# Designing a minibinder for a methionine-rich helical surface

A lone tryptophan sits among methionines on the helices of our target, the viral A-type inclusion protein from Arsenicibacter rosenii (possibly just one domain of it). The binder is an 82-residue helical miniprotein. Every structure and outcome here is computed, and none has been confirmed by experiment.

Target: MLLAFTACQSKTEQHEHHHGGAAKVVAEIDSVGQLEQEILAIHDSIMPQMSELMRLKKTVSAKIEATKDEAVKKGGLAVSGELEQADQAMMSWMNQYNGDTLKKLQPAQAMAYLRDQHGKVTEMRRTMHTSIDHAKAYVQP

Starting binder: MTEEEREILEQAFTLLDMMERAGVDPENSKLPWGRAYQDIAARLATDPELRREIRRLWNSGDYEEAGKLARAVYEEARAALQ

Modelled complex:
Amino acid sequence: MLLAFTACQSKTEQHEHHHGGAAKVVAEIDSVGQLEQEILAIHDSIMPQMSELMRLKKTVSAKIEATKDEAVKKGGLAVSGELEQADQAMMSWMNQYNGDTLKKLQPAQAMAYLRDQHGKVTEMRRTMHTSIDHAKAYVQP
Amino acid sequence: MTEEEREILEQAFTLLDMMERAGVDPENSKLPWGRAYQDIAARLATDPELRREIRRLWNSGDYEEAGKLARAVYEEARAALQ
């Protein structure tokens, strides 16, 4: 009867009820890991853009130095400031993000921390894209 | 050196420079990395002399020699990380 080792008994019903707390904790741990991996993947996708940002800072500075047109110079200074703000946002995020913090937090606290960090890294990516796009438009002939 | 290897090496040095500027200790960073440039960066964090030599070659435009050393670092780093 129930001795017939059926999948429906062991993994979909009462077995999970008895380990509800443990299964929930395991699911929360999996969710924490998945969210952290997503955050790190977003950061990782920005890395090629950091190299380009560094090159654009130099190219924008060179154009500022070379121009005699005051409007072009003023536009360059604004773009240079945007690139610097994006650069500093990345530095600040890397400084404050702490994977060791996660190991000390209960799963619910870890999720709250990571949701906050996801918003921060996403906004940083947007700022990076915007500053680079503006700088590329500025350095075009 | 291939274009892909050159890009990987550039990204590894960019990452290390960013960690230094950000005040992140590369030896104790919890930013787990699954890409080749990250493995190179992690290994170079523990060997400042080799990091300086590869950077010197890179900055002087000797990309072929820098690439040979970077490939050796990558293979060593992958073996150490399992």
């Amino acid at each position: 009867m129930l001795l017939a080792f059926t999948a429906c008994q062991s993994k979909t019903e009462q077995h999970e009820h008895h380990h509800g707390g443990a299964a929930k904790v395991v699911a929360e741990i999996d969710s924490v890991g998945q969210l952290e991996q997503e955050i790190l993947a977003i950061h990782d996708s920005i890395m090629p853009q950091m190299s380009e940002l560094m090159r654009l800072k130099k190219t924008v500075s060179a154009k500022i130095e070379a121009t005699k047109d005051e409007a072009v110079k003023k536009g360059g200074l604004a773009v240079s400031g945007e690139l610097e703000q994006a650069d500093q946002a990345m530095m600040s995020w890397m400084n404050q993000y702490n994977g060791d913090t996660l190991k000390k937090l209960q799963p619910a606290q870890a999720m709250a921390y990571l949701r906050d960090q996801h918003g921060k890294v996403t906004e940083m990516r947007r700022t990076m894209h915007t500053s680079i796009d503006h700088a590329k438009a500025y350095v075009q002939p | 050196m291939t274009e892909e290897e050159r890009e990987i090496l550039e990204q590894a040095f960019t990452l290390l420079d960013m960690m230094e500027r950000a005040g992140v200790d590369p030896e104790n960073s919890k930013l787990p990395w699954g890409r080749a440039y990250q493995d190179i960066a992690a290994r170079l964090a523990t060997d400042p002399e080799l990091r300086r030599e590869i950077r010197r070659l890179w900055n002087s435009g000797d990309y072929e020699e820098a690439g040979k050393l970077a490939r050796a670092v990558y293979e060593e780093a992958r073996a150490a990380l399992q």

Each candidate carries substitutions in the binder and is compared with the baseline, the best design so far.

## 1. What does Glu10Asp/Tyr37Phe do?

Result: The candidate ranks about the same, and the baseline stays. In helix 1, the shorter Asp10 loses a salt bridge to target Arg55 but hydrogen-bonds to target Ser51. In helix 2, Phe37 still packs against target Met47 but lacks the hydroxyl that bonded to target Asp44. Neither lost interaction seems essential here.

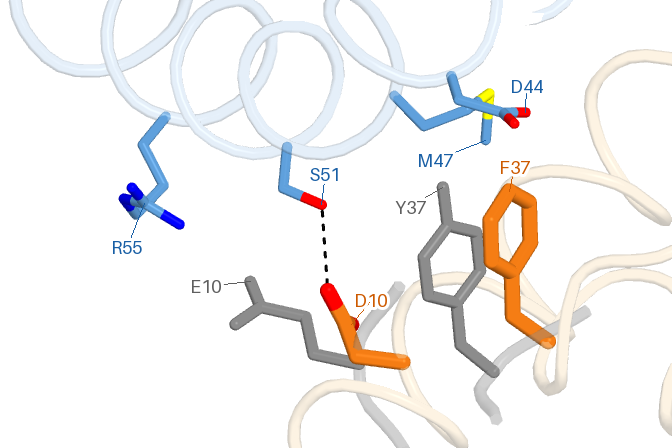
Tyr37Phe and Glu10Asp near target Asp44, Met47, Ser51 and Arg55, with old side chains gray, new ones orange and target residues blue. Throughout, dashed lines are the polar contacts of just the one model drawn; the text follows the consensus of the predictions, so the two can differ.

## 2. How does Glu10Arg/Leu15Phe/Arg21Leu fare?

Result: It ranks worse, with no reliable pose. In the baseline, these helix 1 residues meet target Arg55, Met47 and Asp87, respectively. Reversing one charge and removing another may forfeit two salt bridges, though the bulkier Phe15 could also matter.

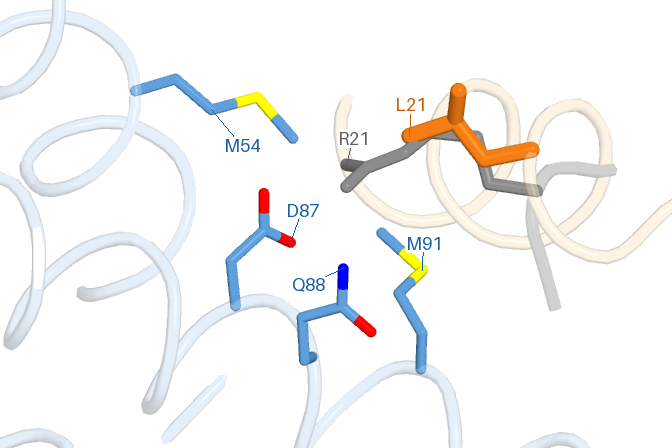
Arg21Leu beside target Met54, Asp87, Gln88 and Met91.

## 3. What comes of Ala22Tyr/Ala80Arg?

Result: The pair is predicted to diminish binding, and its placement is uncertain. Binder Ala22 lies against target Met91, its backbone bonded to target Asn95, so a ring may crowd it. Binder Ala80, in helix 4, has no consistent target contact.

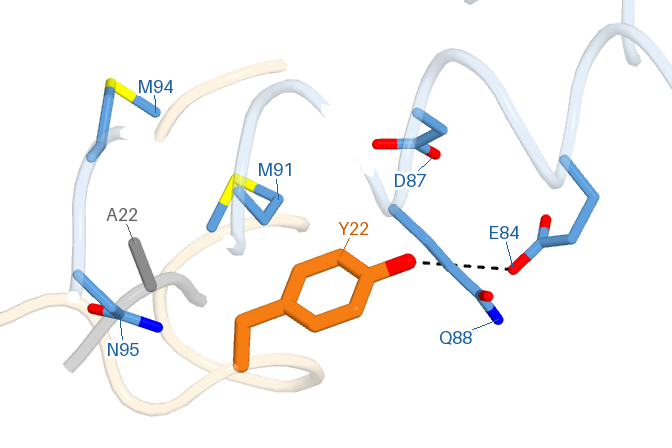
Ala22Tyr near target Gln88, Met91, Met94 and Asn95.

## 4. What about Glu10Ile/Met19Ser/Gly23Pro?

Result: The candidate ranks worse and has no dependable pose. Isoleucine cannot pair with target Arg55. Binder Met19 and Gly23 only graze target Met94 and Asn95, but proline may strain the loop after helix 1.

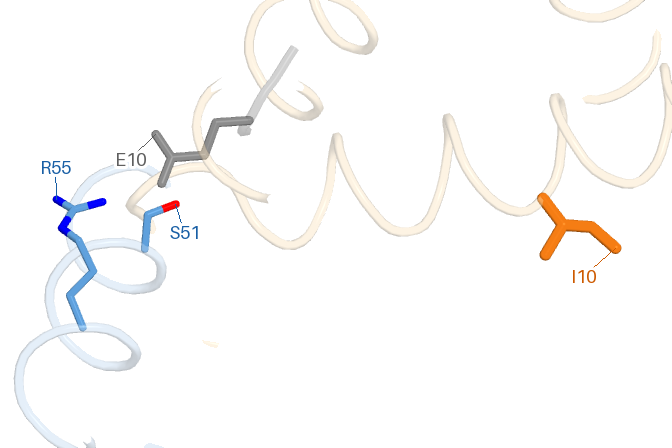
Glu10Ile, laid onto the earlier pose, beside target Ser51 and Arg55.

## 5. How does Met18Phe/Gly23His compare?

Result: These substitutions are predicted to destabilize the complex, leaving its arrangement unclear. Binder Met18 nestles among target Met47, Met50, Met90, Met91 and Met94. A rigid ring may fit there less well than a flexible chain, though the loop glycine is replaced too.

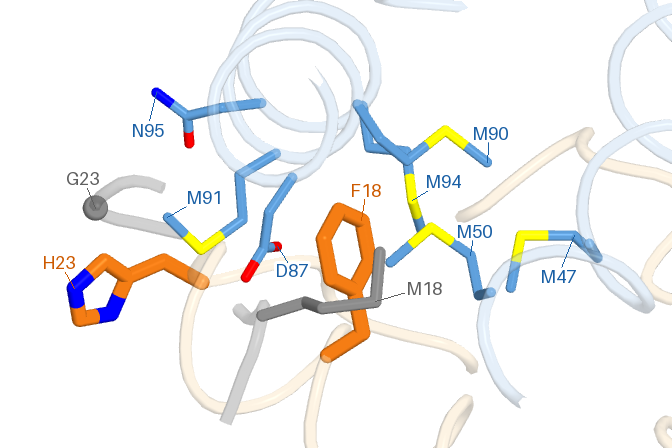
Met18Phe and Gly23His near target Met47, Met50, Met90, Met91, Met94 and Asn95.

## 6. What follows from Gly23Pro/Arg35Leu?

Result: It ranks worse, without a trustworthy pose. Leucine cannot make the salt bridge from binder Arg35, in helix 2, to target Asp44. All three candidates replacing Gly23 rank worse, but each carries other substitutions.

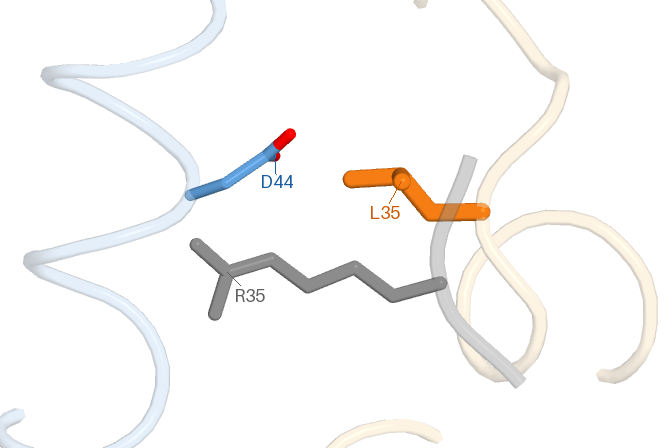
Arg35Leu beside target Asp44.

## 7. Where does Gln11His/Lys30Asp/Tyr37His rank?

Result: It ranks worse, and its contacts cannot be read reliably. In the baseline, Gln11 rests on target Pro48, Tyr37 on target Met47, and the loop residue Lys30 on target Gly99 and Asp100. Aspartate at position 30 might be repelled by Asp100.

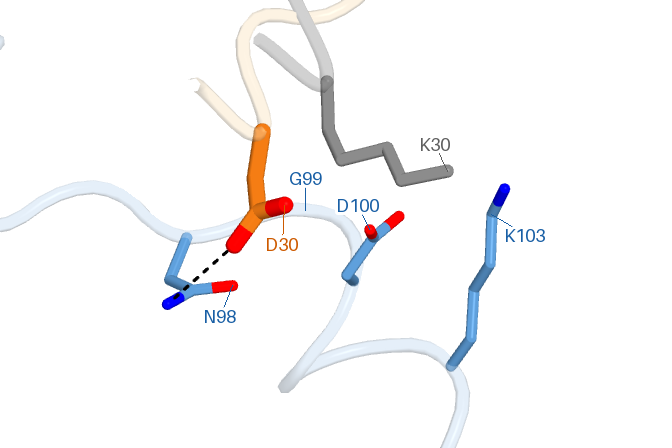
Lys30Asp near target Asn98, Gly99, Asp100 and Lys103.

## 8. What is the effect of Arg21His/Val24Asn?

Result: The pair is predicted to diminish binding, and no pose is convincing. Histidine, shorter and mostly neutral, probably cannot replace the salt bridge to target Asp87. Polar asparagine may be a poor substitute for the loop valine against target Met94.

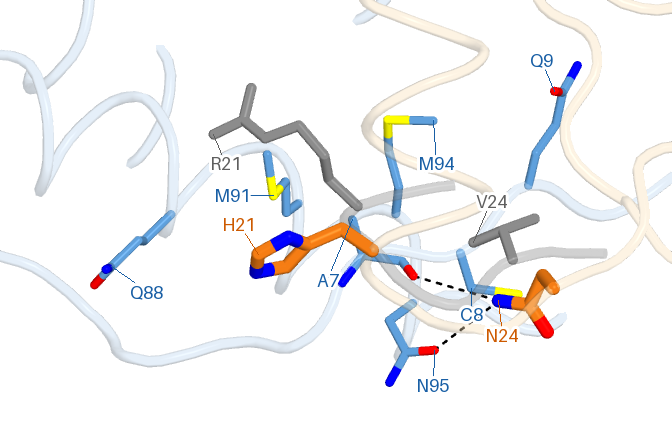
Arg21His and Val24Asn near target Gln88, Met91, Met94 and Asn95.

## 9. What does Ala42Val/Ala45Thr/Asn59Tyr do?

Result: It ranks far better and becomes the baseline. These positions, in helix 2, the following loop and helix 3, make no lasting target contact before or after, yet the pose shifts.

Binder Thr14, Leu31 and Pro32 gain packing against target Ser51, Leu40 and Trp93, respectively. Binder Met18 loses target Met47 and Met94, and binder Ala22 loses its packing on target Met91. The effect may work through the binder's fold, and no single substitution can be credited.

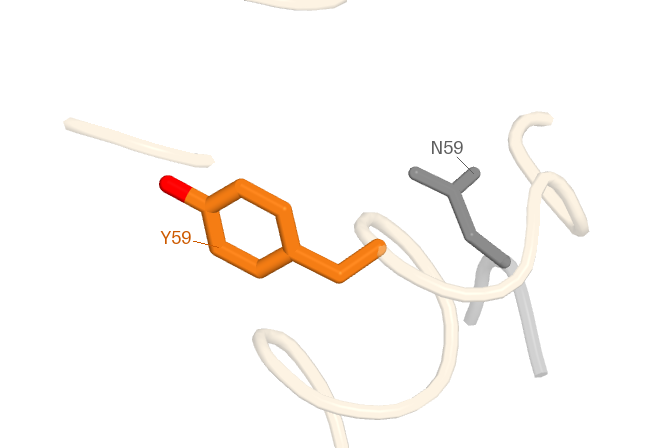
Asn59Tyr, with the old binder laid onto the new pose and no target residue close enough to draw.

## 10. How does Arg21Tyr/Leu31Phe fare?

Result: The candidate ranks far worse. Tyr21 still packs against target Met91 but loses the salt bridge to target Asp87. Phe31, in helix 2, keeps target Leu40 and adds target Tyr97. The lost charge pair plausibly outweighs the extra packing, although the substitutions are not tested separately.

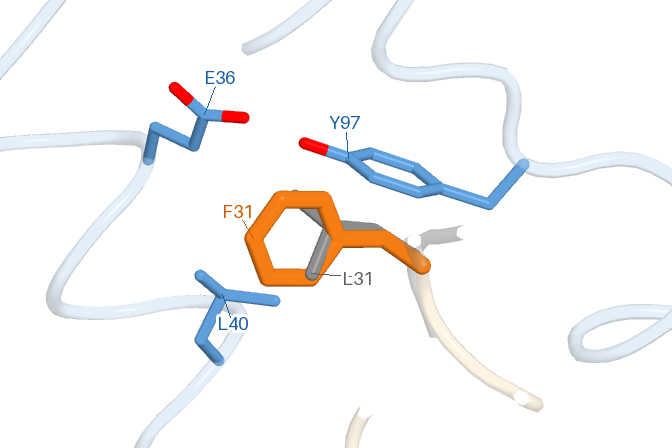
Leu31Phe beside target Glu36, Leu40 and Tyr97.

## 11. What comes of Lys30Ser/Asp39Met?

Result: The pair is predicted to boost binding and is carried forward. Neither old residue holds a persistent target contact in the baseline. Now Ser30 hydrogen-bonds to target Asp100, while Met39, in helix 2, packs against target Asp44, perhaps also relieving repulsion between two acids.

Elsewhere, binder Met18 regains target Met47, binder Leu31 reaches target Tyr97, and binder Thr14 loses its hydrogen bond to target Ser51.

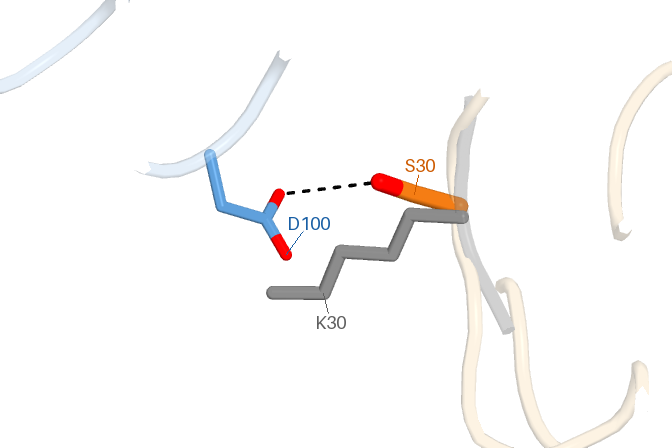
Lys30Ser beside target Asp100.

## 12. What about Ala36Ser/Arg51Lys?

Result: The ranking is essentially unchanged, so the baseline stays. In helix 2, Ala36 brushes target Met94, and serine adds only glancing contact with target His43 and Met47. Binder position 51, in helix 3, keeps its charge and stays out of the interface.

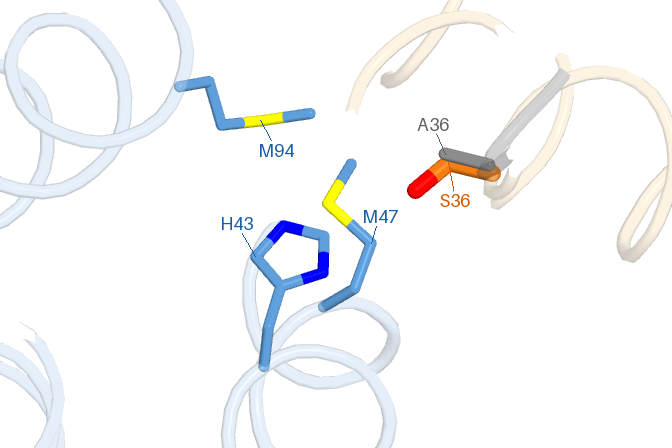
Ala36Ser near target His43, Met47 and Met94.

## 13. How does Met18Ile/Val24Asn/Leu31Met compare?

Result: It is predicted to destabilize the complex greatly, with no reliable pose. Baseline Met18 packs against target Met47, Met50 and Met91, and Leu31 against target Leu40 and Tyr97, while Val24 only skims target Asn95. Both packing positions remain hydrophobic, so shape may matter: isoleucine is shorter than methionine and branches near the backbone.

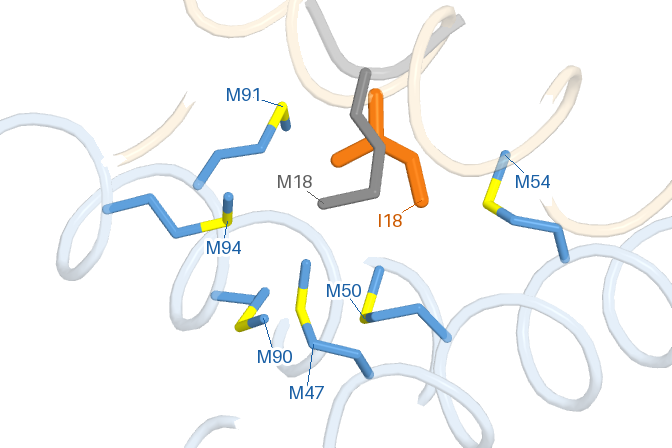
Met18Ile among target Met47, Met50, Met54, Met90, Met91 and Met94.

## 14. Where does Glu10Ile/Ala22Leu/Val24Thr rank?

Result: It ranks far worse and cannot be placed with confidence. Isoleucine removes the charge facing target Arg55, and leucine adds bulk near target Met91 and Asn95. Binder Val24 has little contact to lose. Since Glu10Asp gives up the same salt bridge in a candidate that holds its rank, that loss alone is an incomplete explanation.

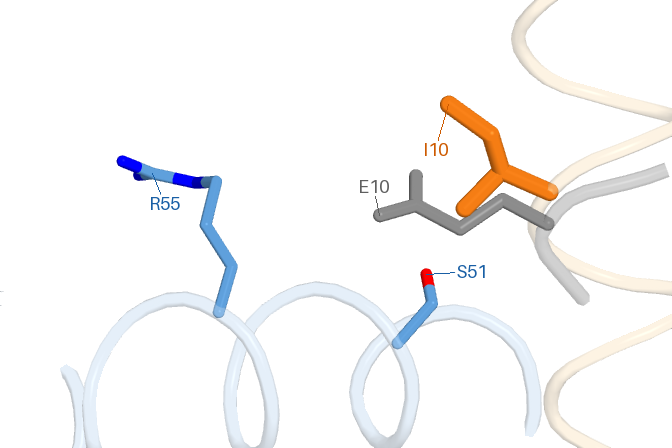
Glu10Ile beside target Ser51 and Arg55.

## 15. What follows from Glu10Gln/Pro32Lys/Tyr63Arg?

Result: The trio is predicted to diminish binding sharply, and the pose is unresolved. Binder Pro32, early in helix 2, packs against target Trp93, Met94 and Tyr97, a surface that probably suits its compact ring better than lysine. Gln10 also removes a charge, and Arg63, in helix 4, adds a positive one near target Lys103.

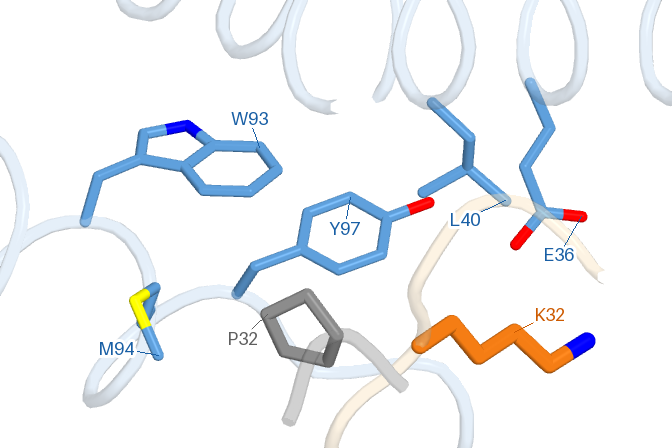
Pro32Lys near target Leu40, Trp93, Met94 and Tyr97.

## 16. What is the effect of Gly34Arg/Gln38Tyr/Met39Lys?

Result: This helix 2 trio is predicted to stabilize the complex and becomes the baseline. Arg34 forms a salt bridge with target Asp100, where glycine had no regular contact. Lys39 keeps the packing against target Asp44 and adds a salt bridge. Position 38 makes no sustained contact either way, so charge pairing is the likeliest explanation.

Binder Ser30 now bonds to the backbone of target Met94 in place of binder Trp33, and binder Thr14 regains its bond to target Ser51. Meanwhile, binder Leu31 loses target Tyr97, and binder Arg21 approaches the like charge of target Lys57.

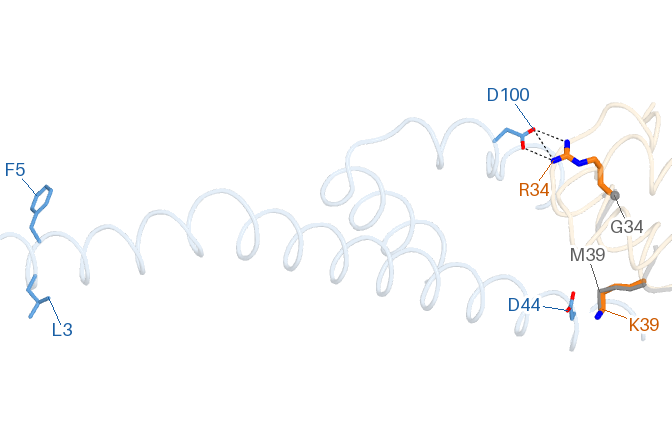
Met39Lys and Gly34Arg with target Asp44 and Asp100.

## 17. How does Glu10Gln/Gln11Thr/Arg34Asn fare?

Result: It ranks worse. Gln10 trades the salt bridge with target Arg55 for a hydrogen bond, and Asn34 loses target Asp100. Thr11 leaves target Pro48 for Met47, where binder Leu15 also takes over from Met18. New backbone hydrogen bonds linking positions 10 and 11 with target Ser51 apparently do not make up for the losses.

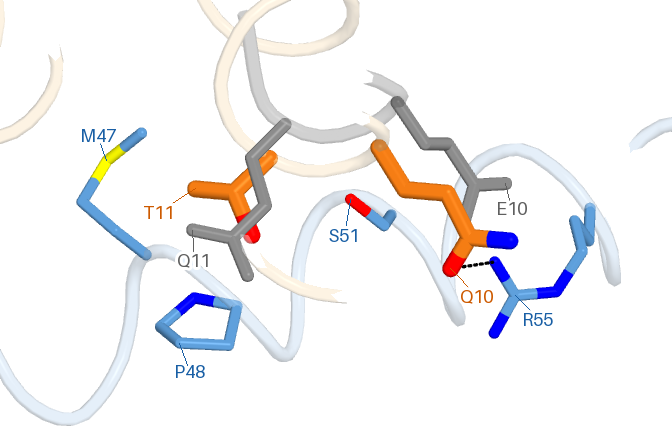
Glu10Gln and Gln11Thr near target Met47, Pro48, Ser51 and Arg55.

## 18. What does Ala36Ser/Ala41Gly/Leu81Ala do?

Result: Predicted binding is about level, and the baseline is kept. Ser36 adds a faint touch of target His43 to alanine's marginal contacts with target Met47 and Met94. Binder positions 41 and 81, in helices 2 and 4, remain outside the interface.

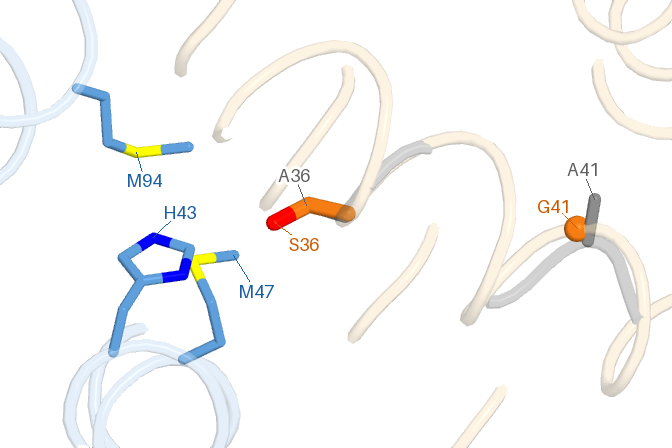
Ala36Ser and Ala41Gly with target His43, Met47 and Met94.

## What this target wants

The best design is candidate 16, which ranks far better than the start and has a confidently predicted interface. It carries Lys30Ser/Gly34Arg/Gln38Tyr/Asp39Lys/Ala42Val/Ala45Thr/Asn59Tyr.

Final binder: MTEEEREILEQAFTLLDMMERAGVDPENSSLPWRRAYYKIAVRLTTDPELRREIRRLWYSGDYEEAGKLARAVYEEARAALQ

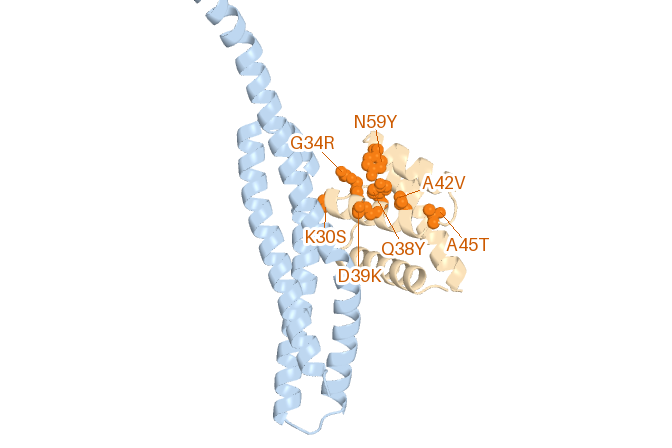
The final complex, with the target pale blue, the binder pale orange and side chains that differ from the start as orange spheres.

The predictions favor a well-fitted hydrophobic center. Flexible binder Met18 meets target Met47, Met50 and Met91, and Leu31 covers target Leu40. Compact Pro32 rests on target Trp93, Met94 and Tyr97, while Trp33 packs against target Met91 and Met94 and bonds to Asn95.

Around this center, they favor complementary charges: binder Arg21 for target Asp87, Arg34 for Asp100, and Arg35 and Lys39 for Asp44. An acid suits position 10, near target Ser51 and Arg55. Small hydroxyl-bearing Thr14 and Ser30 supply hydrogen bonds to target Ser51 and the Met94 backbone. Binder Val42, Thr45 and Tyr59 are worth keeping together despite lying outside the interface.

The predictions disfavor removing those charges, reshaping Met18, Leu31 or Pro32, enlarging Ala22, and replacing Gly23 or Val24. Each warning comes from substitutions made in combination, so the contribution of any one position remains an inference.